User: The target is the UPF0125 protein MRBBS_3357 from Gammaproteobacteria, or possibly one domain of it: MSIRIEVAYALPERQEIVTVDVPEGTSVLGAVKASSICVRFPGLDPDNADMGIFGKAIKQPGQHEVQEGDRIELYRPLMIDPKQARLNRAKKQ

The starting design is an 85-residue minibinder: SKEQARRIEKAAPKIIKIGENLAEKVENGEHKGKLEEMVKTVKEVPEALAGFLDDVESLRPDDPPAILELAQKIIINGLAIREEQ

Where do they meet?

Advisor: The structures and binding outcomes here all come from computed models of the interface, not from measurement. The site spans target strands bearing Ala8, Gln15, Arg71, Glu73 and Tyr75, and loops bearing Gly55, Arg76 and Leu78. The binder lays helix 5 across this surface, while its loop residue Glu27 forms a salt bridge with target Arg76.

User: What happens when the binder carries p.Glu69Arg and p.Leu79His?

Advisor: Predicted affinity decreases sharply. In the starting helix 5, Glu69 lies against target Tyr75, near the like charge of Asp50, and Leu79 rests on target Gln15. Arginine might seem a better neighbour for aspartate, but the mutant has no reliable modelled placement, and the effects of the two changes cannot be separated.

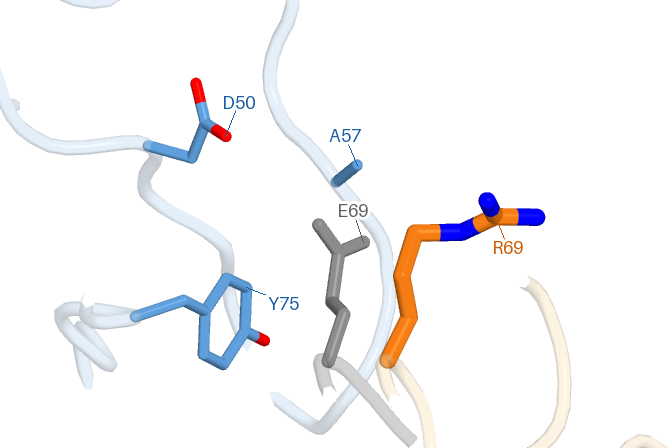
The p.Glu69Arg change is overlaid on the earlier pose near target Asp50, Ala57 and Tyr75, with the old side chain gray, the new one orange and target residues blue. In every panel, a dashed line is a polar contact in that particular model; only those that persist from model to model count as bonds in the text.

User: What about p.Val26Asp with p.Phe52Tyr?

Advisor: There is a large decrease in predicted affinity. Both original residues sit in binder loops, Val26 grazing target Leu78 and Phe52 grazing target Gly55. Added polarity might disturb the binder's own packing, but those faint contacts do not explain the loss, and the mutant's position is uncertain.

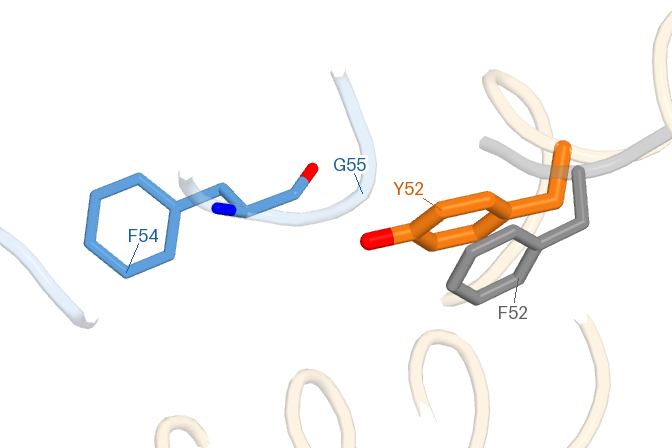
The p.Phe52Tyr change is overlaid on the earlier pose beside target Phe54 and Gly55.

User: How does p.Leu68Tyr fare?

Advisor: Predicted affinity decreases. Binder Leu68, in helix 5, nestles against target Arg76 and Leu78. Tyrosine keeps both, reaches Pro77 and hydrogen-bonds to Arg76, so lost contacts are not the explanation. Leucine may simply fit this loop better than a bulky, partly polar ring.

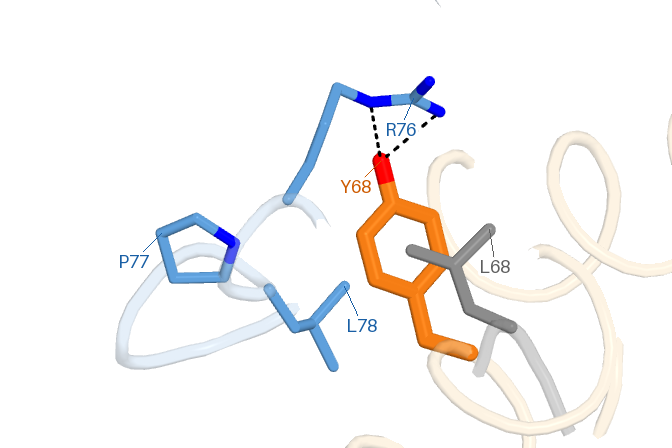
The p.Leu68Tyr change is shown with target Arg76, Pro77 and Leu78.

User: And p.Leu79Ala?

Advisor: This change alone greatly decreases predicted affinity, leaving no dependable pose. Alanine lacks the branched carbon chain that binder Leu79 lays against target Gln15, which suggests that this part of helix 5 needs nonpolar bulk to reach the strand.

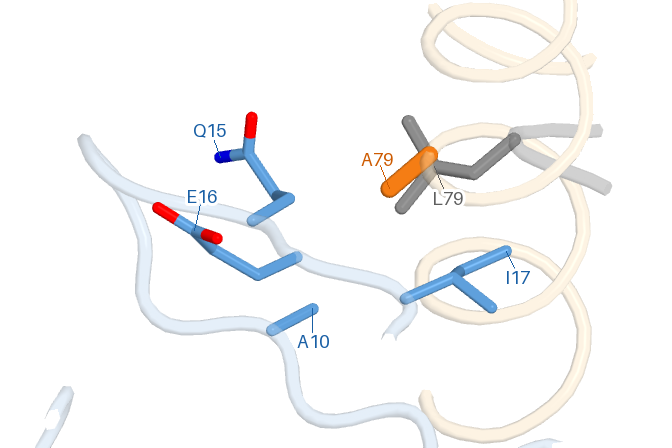
The p.Leu79Ala change is overlaid on the earlier pose near target Ala10, Gln15, Glu16 and Ile17.

User: What does p.Lys73Tyr do?

Advisor: It causes a steep decrease in predicted affinity. From helix 5, Lys73 hydrogen-bonds to the backbone of target Gly55 and lies along Gly55 and Tyr75. A rigid ring probably cannot replace that flexible chain and its amino tip, although the mutant is too uncertainly placed to show new contacts.

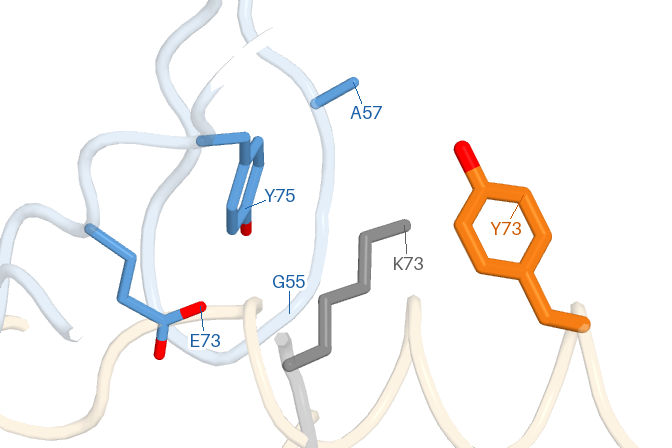
The p.Lys73Tyr change is overlaid on the earlier pose among target Gly55, Ala57, Glu73 and Tyr75.

User: How about p.Leu68Gly with p.Ala80Met?

Advisor: Predicted affinity decreases greatly, so the start remains the best design so far. Glycine removes the side chain that meets target Arg76 and Leu78 and may loosen helix 5, while methionine adds bulk where binder Ala80 touches target Arg71. No trustworthy pose emerges, and either change could be responsible.

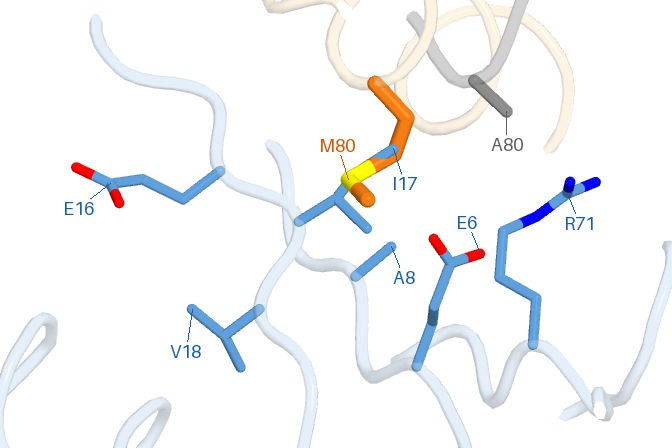
The p.Ala80Met change is overlaid on the earlier pose near target residues including Ala8, Ile17 and Arg71.

User: What comes of p.Lys34Tyr and p.Glu83Gln?

Advisor: Predicted affinity increases greatly, and both changes carry forward in the best design so far. Binder Lys34, in helix 2, has no lasting target contact. Tyrosine there hydrogen-bonds to the backbone of target Ala10 and settles among Ala10, Leu11, Pro12, Arg76 and Leu78. Position 83, in helix 5, only brushes target Ile17 before and after, so the tyrosine looks the likelier contributor, though no mutant isolates it.

The binder also shifts. Its Glu30 takes over from Glu27 in the salt bridge to target Arg76, and its His31 meets target Leu78.

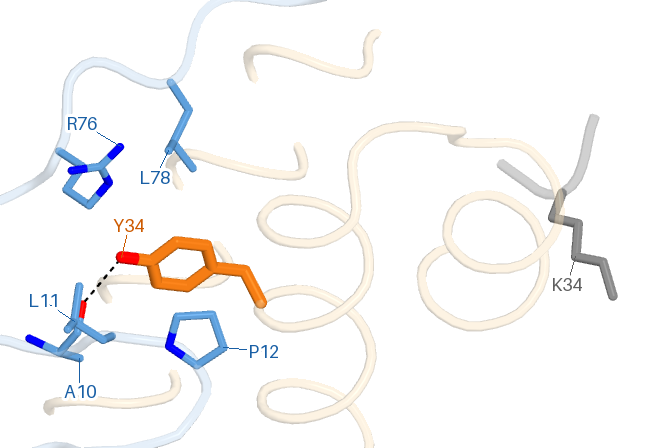
The p.Lys34Tyr change is shown with target Ala10, Leu11, Pro12, Arg76 and Leu78, the old binder overlaid on the new pose.

User: On that design, what do p.Glu30Asp and p.Glu37Leu do?

Advisor: They decrease predicted affinity, and the pair is dropped. In helix 2, Glu30 touches target Pro12 and pairs with Arg76, while Glu37 touches target Gln15. Neither replacement holds a steady contact. The pose moves, and binder Tyr34 loses its hydrogen bond to target Ala10. Aspartate keeps the charge but may be too short to preserve the arrangement.

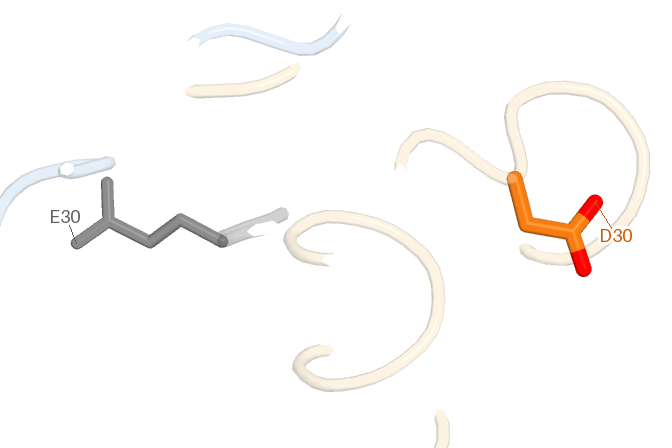
The p.Glu30Asp change is shown with the old binder overlaid on the new pose and no target residue near enough to draw.

User: What is the effect of p.Glu84Arg?

Advisor: Predicted affinity is essentially unchanged, so the binder keeps Glu84. That helix 5 residue has no stable target partner. Arginine brings a like charge near target Arg71, apparently at little net cost.

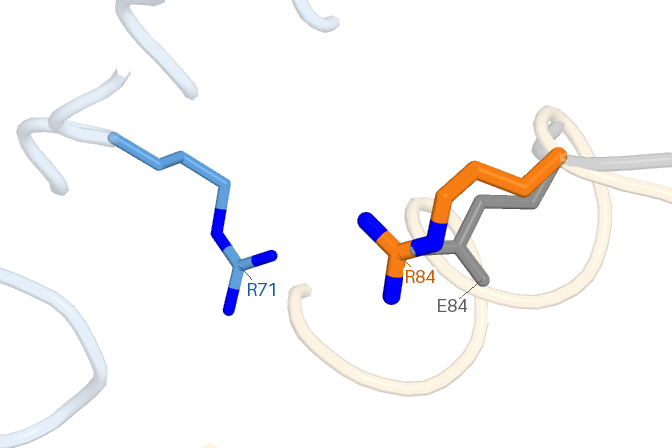
The p.Glu84Arg change is shown beside target Arg71.

User: And p.Glu37Leu by itself?

Advisor: Predicted affinity increases, making this the best design so far. Binder Leu37 keeps the contact with target Gln15 and adds Pro12, whose nonpolar ring plausibly suits leucine better than glutamate. This points to binder Asp30, alone or in combination, as the trouble in the earlier pair.

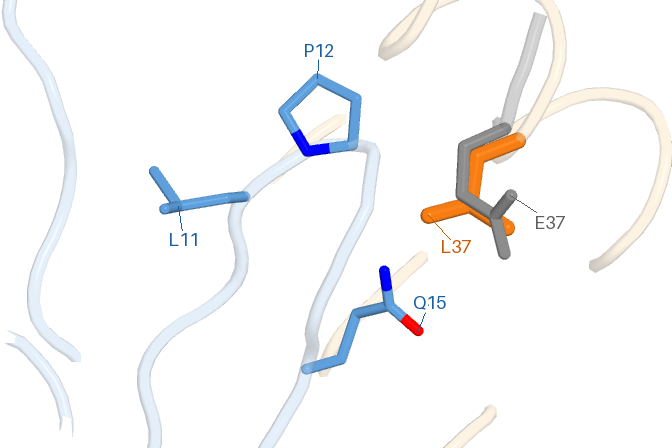
The p.Glu37Leu change is shown with target Leu11, Pro12 and Gln15.

User: How does p.Pro65Asp compare?

Advisor: It leaves predicted affinity about level and is not retained. Binder Pro65, early in helix 5, leans on target Met79, whereas aspartate hydrogen-bonds to the backbone of target Ile80. The exchange of packing for a polar bond appears roughly even.

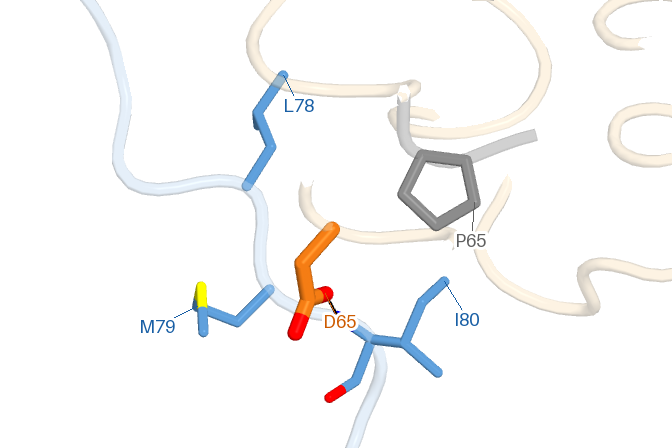
The p.Pro65Asp change is shown with target Leu78, Met79 and Ile80.

User: What about p.Leu37Phe with p.Leu68Met?

Advisor: A large decrease in predicted affinity follows, so both leucines stay. Binder Phe37 keeps target Gln15 but loses Pro12, and binder Met68 keeps target Leu78 but loses Met79. The hydrogen bond from binder Lys73 to target Gly55 also disappears. Both replacements are hydrophobic, so shape seems to matter, though the blame cannot be divided.

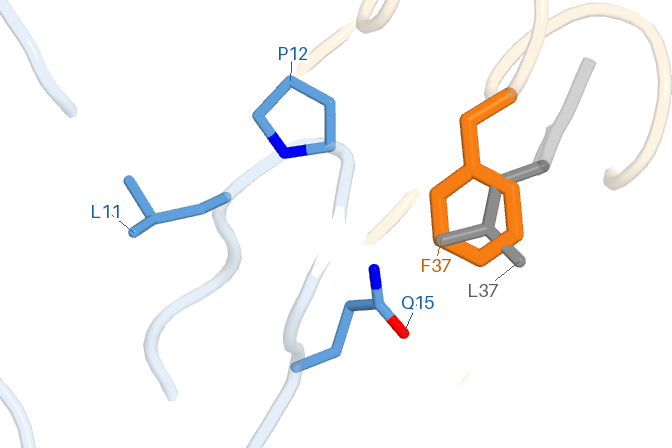
The p.Leu37Phe change is shown with target Leu11, Pro12 and Gln15.

User: What happens with p.Glu30Ile and p.Ala80Leu?

Advisor: Predicted affinity holds about steady, and neither change is kept. Binder Ile30 touches target Arg76 but cannot form glutamate's salt bridge. Binder Leu80 extends beyond alanine's contact with target Arg71 to reach Ala8 and Ile17, and adds a backbone hydrogen bond to Arg71. Meanwhile, binder Lys73 lets go of target Gly55. The gains and losses may cancel.

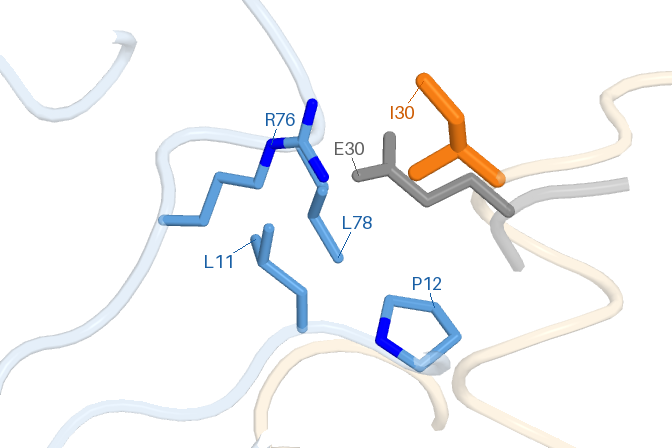
The p.Glu30Ile change is shown with target Leu11, Pro12, Arg76 and Leu78.

User: And p.Phe52Leu with p.Glu69Leu?

Advisor: Together they increase predicted affinity, and both enter the best design so far. Binder Glu69 has no persistent target contact by this stage, whereas Leu69 rests on target Tyr75. In the binder's loop, Leu52 only skims target Gly55, where phenylalanine sits closer. Binder Tyr34 also gains a hydrogen bond to target Arg76. Covering the Tyr75 ring with a nonpolar side chain is a plausible benefit, but neither change is tested alone.

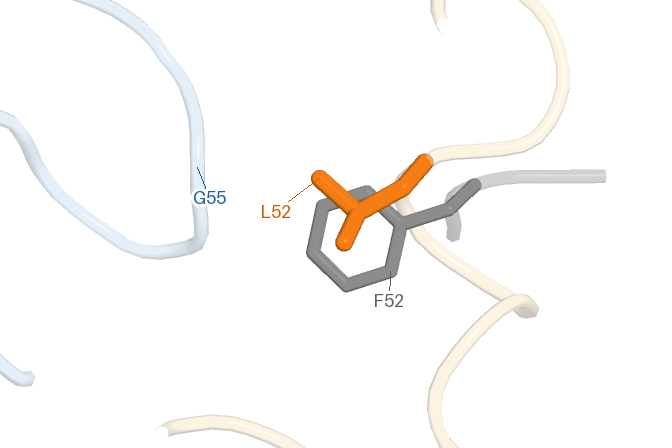
The p.Phe52Leu change is shown beside target Gly55.

User: How do p.Glu30Trp and p.Ile76Tyr fare?

Advisor: Predicted affinity decreases steeply, and both are set aside. Binder Trp30 covers target Leu11, Pro12 and Arg76 but gives up the salt bridge. In helix 5, Ile76 sits on target Ala8 and Glu73; tyrosine spreads further along those strands and hydrogen-bonds to the backbones of target Ala10 and Leu74. Binder Gln72 loses its packing against target Arg76. The added contacts do not account for the result, though the large rings may crowd the interface.

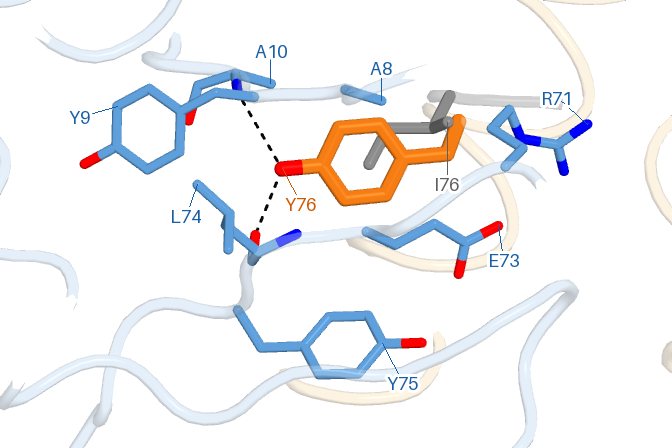
The p.Ile76Tyr change is shown with target residues including Ala8, Ala10, Glu73, Leu74 and Tyr75.

User: What does p.Gly33Asn do?

Advisor: There is no appreciable difference in predicted affinity, so glycine stays. Asparagine turns a glancing contact between helix 2 and target Pro12 into a fuller one, but a polar amide may gain little against that nonpolar ring.

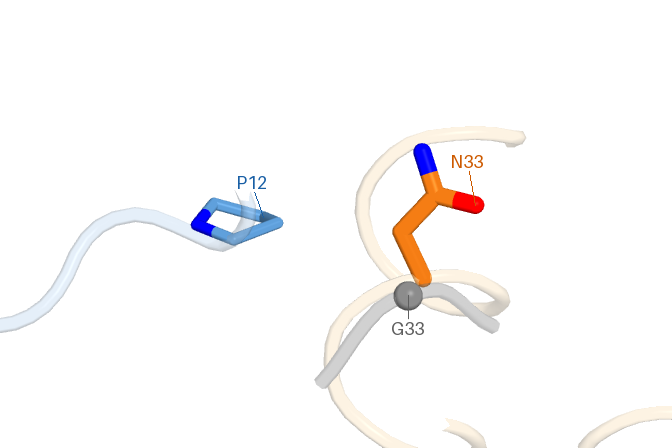
The p.Gly33Asn change is shown beside target Pro12.

User: Which design ranks highest overall?

Advisor: It is the one carrying p.Lys34Tyr, p.Glu37Leu, p.Phe52Leu, p.Glu69Leu and p.Glu83Gln, with a confidently modelled interface and predicted affinity far above the start.

Its sequence is: SKEQARRIEKAAPKIIKIGENLAEKVENGEHKGYLELMVKTVKEVPEALAGLLDDVESLRPDDPPAILLLAQKIIINGLAIRQEQ

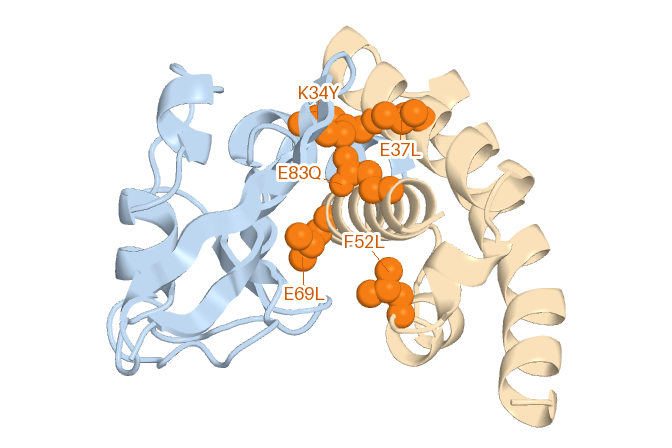
The whole final complex shows the target in pale blue and the binder in pale orange, with side chains that differ from the start as orange spheres.

User: What does this target want from a binder?

Advisor: The predictions favor a grip from both helix 2 and helix 5. On helix 2, that means tyrosine at 34 to span the target's Ala10 to Pro12 stretch and its Arg76 and Leu78, leucine at 37 against target Pro12 and Gln15, and glutamate at 30 within reach of target Arg76.

On helix 5, they favor medium-sized aliphatic side chains: Leu68 on target Leu78, Leu69 on target Tyr75, Ile76 on target Ala8 and Glu73, and Leu79 along target Gln15 to Ile17. Polar residues complete that face, with binder Gln72 and Lys73 bonding to the backbones of target Arg76 and Gly55, respectively, and binder Asn77 to target Arg71.

The predictions argue against tyrosine at binder positions 68 or 73, alanine at 79 and probably aspartate at 30. Aromatic rings at 30, 37 and 76 are suspect too, though that evidence comes only from paired changes, while the substitutions tried at 33, 65 and 84 make little difference. Overall, the models appear to reward a side chain that fits its place more than one that merely touches more of the target.